We start with a nanobody of 119 residues, modelled with all three CDR loops against its target, a HigA family addiction module antidote protein from Paracoccaceae.

Here is the target: MLQTLNSPTITEALDPVHPGEVLAEEFLAPKGLSAAALARHIGVPANRVSEIVAGRRAITGDTALRLAAAFGTSAEFWMGLQMRWELAVAARRGVGEVGPL

And here is the starting nanobody: QVQLVESGGGLVQPGGSLRLSCAASGFSVRLNDMYWVRQAPGKGPEWLSHMDFFFGSIKYTDSVKGRFTISRDNAKNTLYLQMNSLKPDDTAVYYCVADRRFLGRPSYWGQGTQVTVSS

Predicted starting complex, target first:
Amino acid sequence: MLQTLNSPTITEALDPVHPGEVLAEEFLAPKGLSAAALARHIGVPANRVSEIVAGRRAITGDTALRLAAAFGTSAEFWMGLQMRWELAVAARRGVGEVGPL
Amino acid sequence: QVQLVESGGGLVQPGGSLRLSCAASGFSVRLNDMYWVRQAPGKGPEWLSHMDFFFGSIKYTDSVKGRFTISRDNAKNTLYLQMNSLKPDDTAVYYCVADRRFLGRPSYWGQGTQVTVSS
């Protein structure tokens, strides 16, 4: 895959994306699928999916496995989006000065 | 229907500037890997800049780093390439590319816009 550029240096960070936005816009919307319908299909309470879509709830490993099964992605795709979101939020808040040991 | 439409190309003198636009429809530029690619006559494609969705980063090839800036307007669903300090070697057809294979979907290319840098 020749998607990698010659320069390895990251020059600018983009605004973070909550995994719920990806779920809503790239998975639910194209299929005309509601959060409630997805929740029924994957066997979870309706509010779990709706809160994820709203950006109020994290994707857990359990949810990631269920989404992977439903949409044919890897579970790692969903957990990666969640990991990146959590790191971005924590970085904005800051962790103070923490030096290497 | 997925579509990418480039615009903003034209004839410019060396040292000049142009801003290319890529209007996207059928998907969100915010949620996809986006690239600018150029192809000069008789040469293979050169991948210039990458707005990486998953890692949230922007990268440039060395030949354009410091002169070109990729950006986007999420409200207009449009990707941009600001090109400064243009050189005759920048003469090419410039393409906007959406790589959606990470999401299990095909990649799309626009039709391209011609940029000519000449005295």

Every structure and binding effect we discuss is inferred by computation, not observed in an experiment. Numbering runs sequentially along each chain, without an antibody scheme.

CDR1 lies against an acidic helix carrying the target's E21, E25 and E26. CDR2 meets the target's strand around L14 and reaches its G80, L81 and R84, while CDR3 covers target E26, F27 and F77. Each round mutates the best design so far, which we call the incumbent.

We begin with F55N/F102D. The binder's F55 hydrogen-bonds through its backbone to target R84, and its F102 rests on target F77. Binding-wise, the variant is predicted to be impaired. It has no reliable pose, so we have no new contacts to read. An aspartate may be unwelcome near so acidic a surface, but we cannot separate the two mutations.

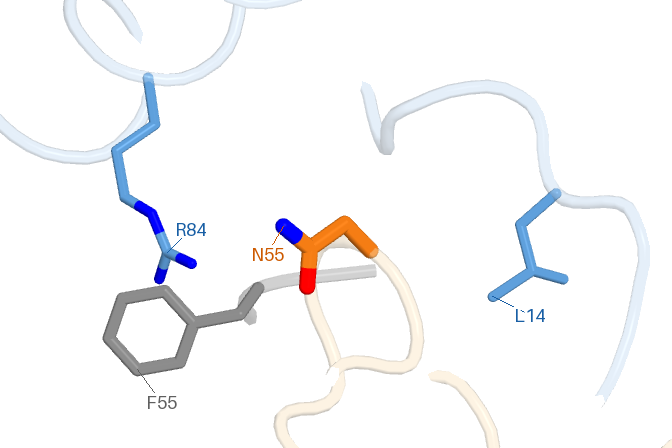
F55N is shown beside target L14 and R84, with the old side chain gray, the new one orange and target residues blue. Throughout, dashed lines are the polar contacts of just the one model drawn; only those that persist from model to model count as bonds in the text.

Next comes S28D, at a CDR1 serine that just grazes target E25 and E26. With this mutation, we expect affinity to decrease. The nanobody's placement becomes uncertain, and repulsion between the new carboxylate and those two glutamates is a plausible cause.

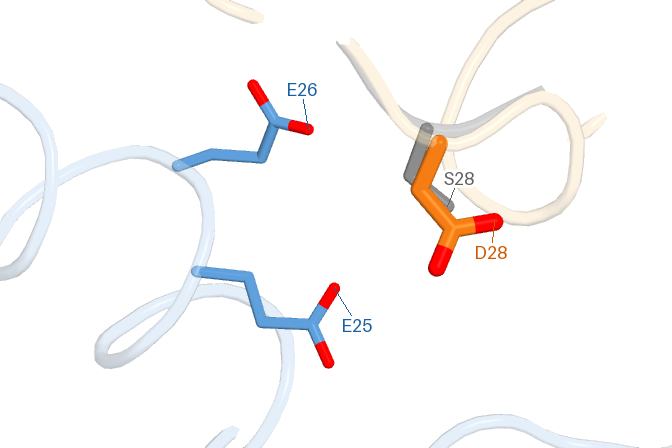
S28D is shown with target E25 and E26.

Round three is L31P/G56L. The binder's L31 nestles among target V17, E21, V22, E25 and E26, and its G56 shares a backbone hydrogen bond with target L14. Introduced together, these mutations compromise the computed affinity, and no clear binding mode emerges. Proline could distort CDR1, or leucine could crowd the target's strand.

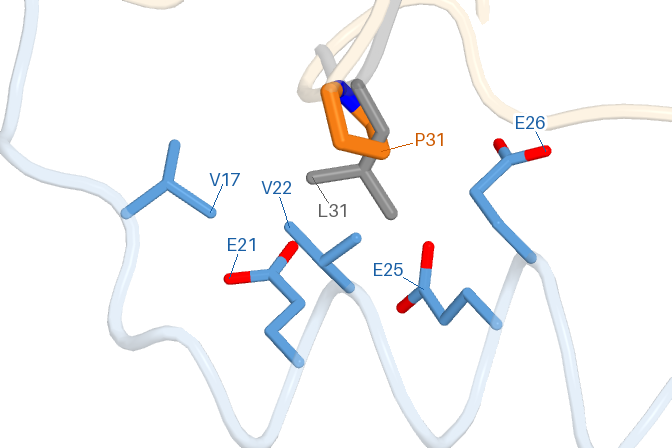
L31P is shown among target V17, E21, V22, E25 and E26.

Now consider S28D/S57K. Both serines make only glancing contact, S28 with target E25 and E26, and S57 with target E12 and L14. This variant is predicted to bind less avidly than the incumbent, and its pose is unresolved. Since S28D already loses ground alone, we learn little about the lysine.

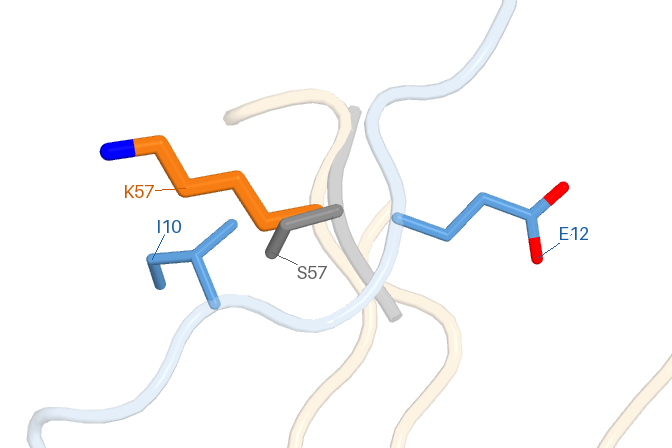
S57K is shown near target I10 and E12.

In F53Y/R101W, we change a CDR2 phenylalanine that lies against target V17, V22 and L81, and a CDR3 arginine with no consistent partner. In terms of modelled binding, the variant is impaired. We get no trustworthy geometry. Tyrosine's hydroxyl may be costly to bury among those nonpolar groups, although the bulky tryptophan could equally be disturbing CDR3.

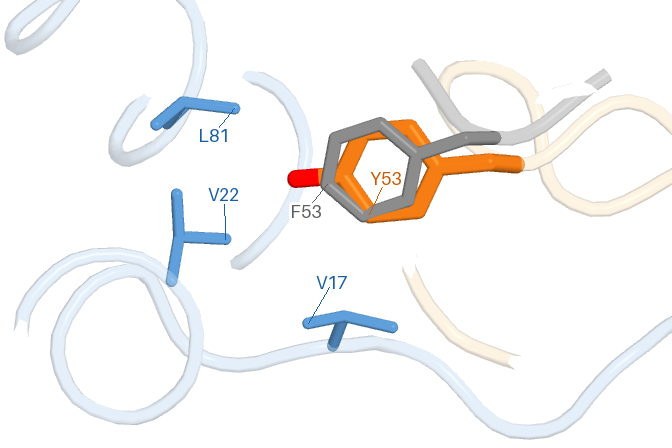
F53Y is shown with target V17, V22 and L81.

Round six brings F54W/R105Y. The binder's F54 covers target G80 and L81, with a backbone hydrogen bond to target R84. Its R105 holds target E26 by both a salt bridge and a hydrogen bond. With these mutations, predicted affinity stays about where it is, and we keep the starting design.

The tryptophan now leans on target G80, L81 and R84 without the hydrogen bond, and the tyrosine makes no lasting contact. Perhaps the larger ring offsets those losses, or perhaps the lost bonds contribute little.

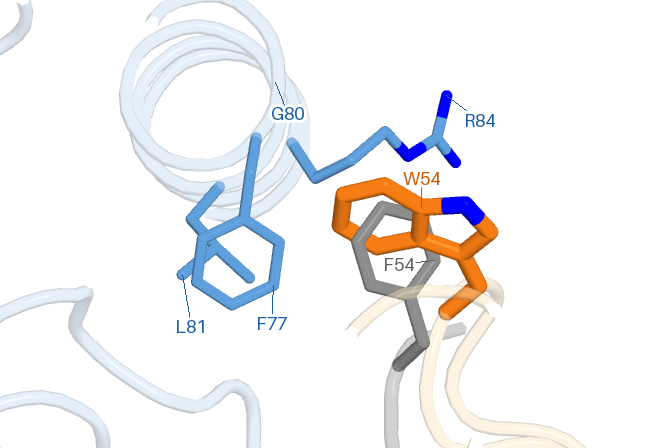
F54W is shown against target F77, G80, L81 and R84.

Then we have H50F/L103M. In CDR2, H50 touches target L5, and in CDR3, L103 lies on target E26, F27 and F77. Placed in the binder, the pair roughly conserves the computed affinity, so the incumbent stays.

Both replacements keep the same partners, which suggests that other sizeable hydrophobic side chains can do these jobs. Elsewhere, the binder's R105 picks up target F27, while its R30 loses a hydrogen bond to the backbone of target P16.

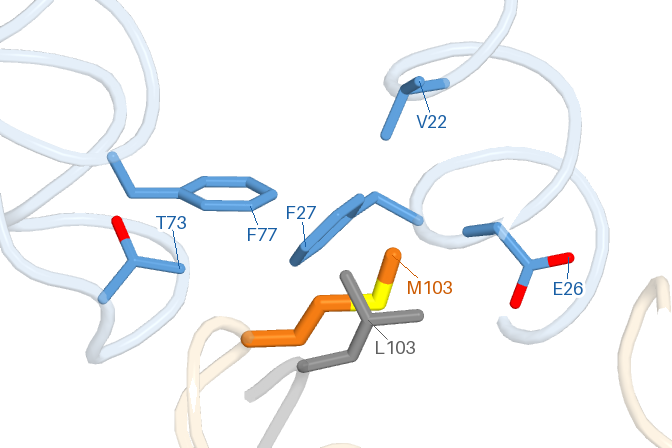
L103M is shown with target V22, E26, F27, T73 and F77.

Round eight is R30Y/M51F. Besides that bond to target P16, the binder's R30 touches target V17 and forms a salt bridge with target E21. Its M51 sits against target L14. The variant is expected to bind less avidly than the incumbent, and it cannot be placed with confidence. Tyrosine cannot supply the salt bridge, which may explain this, but a rigid ring replacing flexible methionine might also fit poorly.

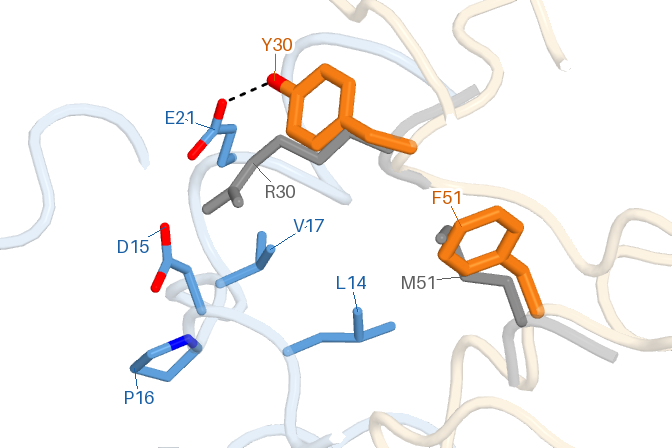
R30Y/M51F is shown with target L14, D15, P16, V17 and E21.

We move along CDR2 to I58N, where the isoleucine rests against target E12. As for binding, the prediction is that this variant is impaired. No dependable pose comes back. Asparagine is similar in size but polar, so the likely loss is nonpolar packing along the target's strand.

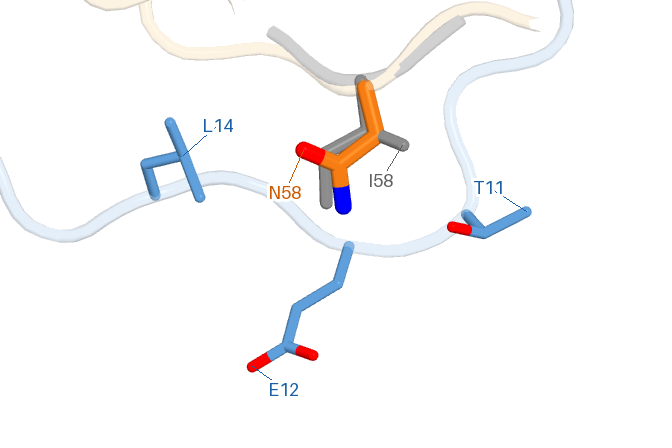
I58N is shown alongside target T11, E12 and L14.

With H50I/M51S, we revisit the neighbours that touch target L5 and L14, respectively. If both change this way, affinity is expected to fall. The new contacts cannot be established. Serine is probably too short to cover the leucine as methionine does, and branched isoleucine may be a poor substitute for a flat ring.

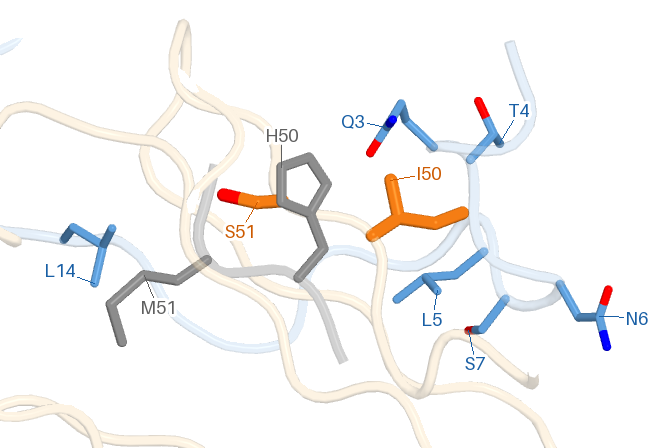
H50I/M51S, laid onto the incumbent's pose, is shown with target Q3 through S7 and L14.

Round eleven is L31W alone, at the leucine tucked between target V17 and V22 and the three helix glutamates. Introduced into the binder, it severely compromises the predicted affinity. The complex has no convincing arrangement. We can infer that this niche suits a leucine and has too little room for tryptophan's double ring.

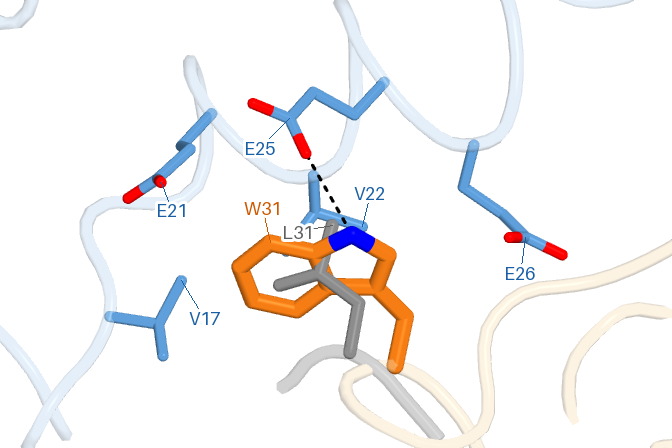
L31W is shown amid target V17, E21, V22, E25 and E26.

Next, G56A adds a methyl group to the glycine whose backbone pairs with target L14. This variant is predicted to bind about as well as the incumbent, and is not carried forward. Alanine keeps the hydrogen bond and adds packing against that leucine, while the binder's F54 loses touch with target L81. So glycine appears not to be essential, and the small gain and loss may cancel.

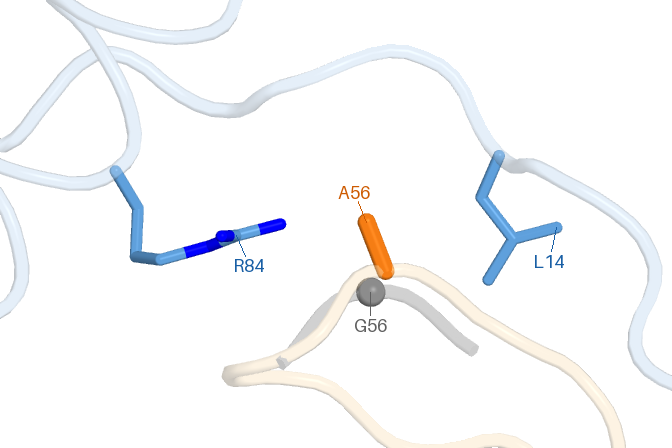
G56A is shown with target L14 and R84.

In Y35Q/I58H, we replace a CDR1 tyrosine that has no persistent target contact, along with the isoleucine lying on target E12. Binding-wise, the variant is computed to be impaired, and its position on the target is unclear. That fits the idea that binder position 58 prefers a nonpolar side chain, though losing the tyrosine could also unsettle the nanobody itself.

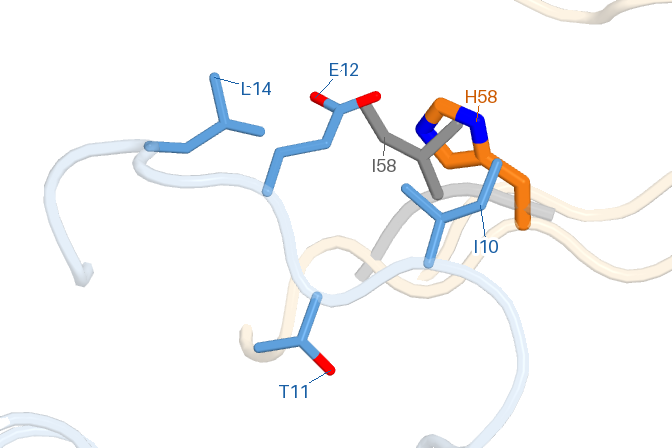
I58H is shown beside target I10, T11, E12 and L14.

Round fourteen is S28T/S107D. The binder's S28 brushes target E25 and E26, while its S107 has no regular partner. With this pair, modelled affinity stays put, and so does the incumbent. Threonine gains a hydrogen bond to target E25, and the aspartate remains unengaged. A neutral hydroxyl seems acceptable at binder position 28, though the new bond may do little more than replace one to water.

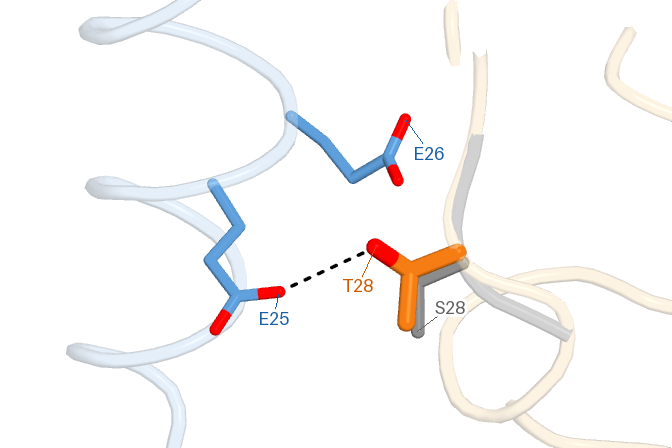
S28T is shown next to target E25 and E26.

Now take F102R, at the CDR3 phenylalanine resting on target F77. Introduced into the binder, it greatly improves the predicted affinity, and this variant becomes the incumbent.

The arginine still lies against target F77. The binder's F53, meanwhile, leaves target V17, V22 and L81 and joins it on that ring. Arginine can make a cation–π interaction with an aromatic face, and its charge may complement this acidic target, which would also fit the setback with aspartate in round one. No new salt bridge appears, however, and the shift of F53 may be part of the explanation.

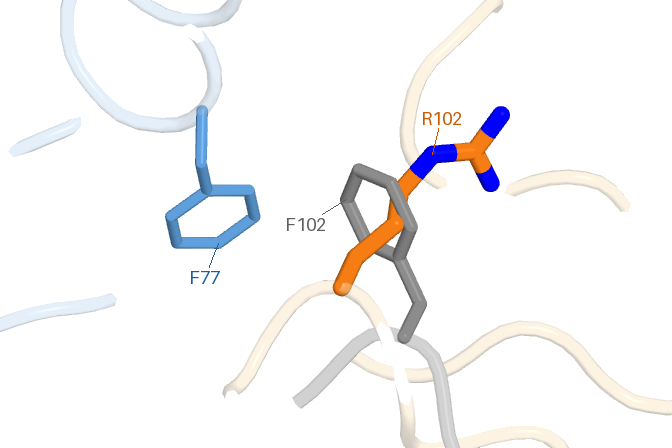
F102R is shown with target F77.

On that background we try F54H/S107I. The binder's F54 now covers target F77, G80 and L81 and keeps its backbone bond to target R84, while its S107 still lacks a partner. The variant is expected to bind about as avidly as the incumbent, and is set aside.

Histidine covers the same three residues and trades the bond to target R84 for one to the backbone of target F77. The isoleucine finds no stable contact, and the binder's R30 loses its bond to target P16. Together with the earlier tryptophan, this suggests that several kinds of ring can serve here.

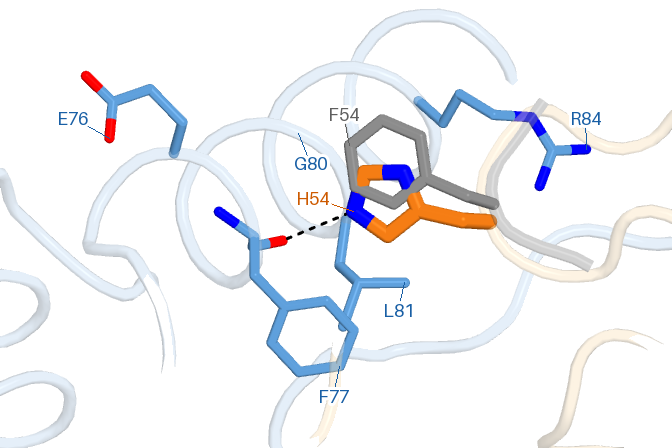
F54H is shown with target E76, F77, G80, L81 and R84.

Round seventeen is F55E/P106G. The binder's F55 offers a backbone hydrogen bond to target R84, and its P106 makes no sustained target contact. Binding-wise, the variant is predicted to be improved, and it takes over as incumbent.

The glutamate lies against target R84 in place of that hydrogen bond, and the glycine stays unengaged. Further along CDR2, the binder's I58 gains backbone hydrogen bonds with target T11 and E12. Opposite charges may help, although no salt bridge is seen, and glycine may let CDR3 relax. Either mutation could be behind the added strand pairing.

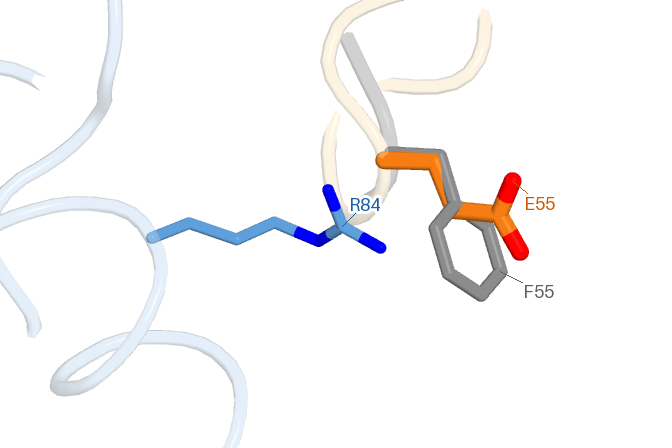
F55E is shown with target R84.

Our best design overall therefore carries F55E/F102R/P106G. It has a confidently modelled interface and is predicted to bind far better than the starting nanobody.

Here is its sequence: QVQLVESGGGLVQPGGSLRLSCAASGFSVRLNDMYWVRQAPGKGPEWLSHMDFFEGSIKYTDSVKGRFTISRDNAKNTLYLQMNSLKPDDTAVYYCVADRRRLGRGSYWGQGTQVTVSS

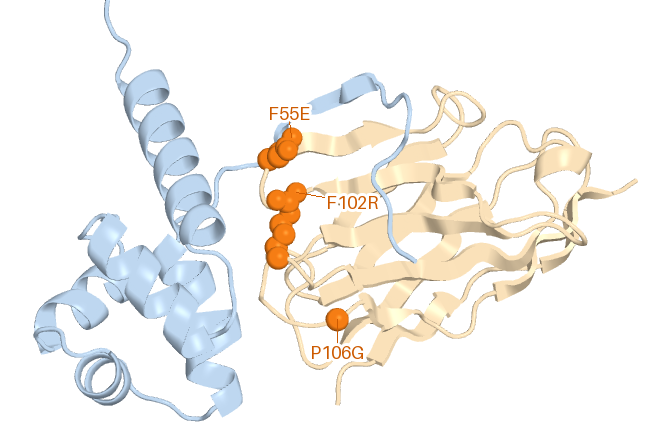
The final complex is shown with the target pale blue, the binder pale orange and the side chains changed by F55E/F102R/P106G as orange spheres.

So what does this target want from a binder? At its acidic helix, the predictions favor a leucine at binder position 31, surrounded by polar partners: R30 for target E21, and N32 and R100 for target E26. Around target F77, they favor arginine at binder position 102, the clearest single gain, supported by F53, a ring at 54, and leucine or methionine at 103. Along the target's strand, they favor backbone pairing through a small residue at binder position 56 and isoleucine at 58, with the binder's M51 covering target L14. Glutamate at binder position 55, facing target R84, is favored together with glycine at 106.

The predictions argue against negative charge at binder position 28, a polar replacement at 58 and, most strongly, a bulky ring at 31. Less certainly, because those mutations come in pairs, they also discourage giving up the binder's R30 or M51, or putting an acid at 102.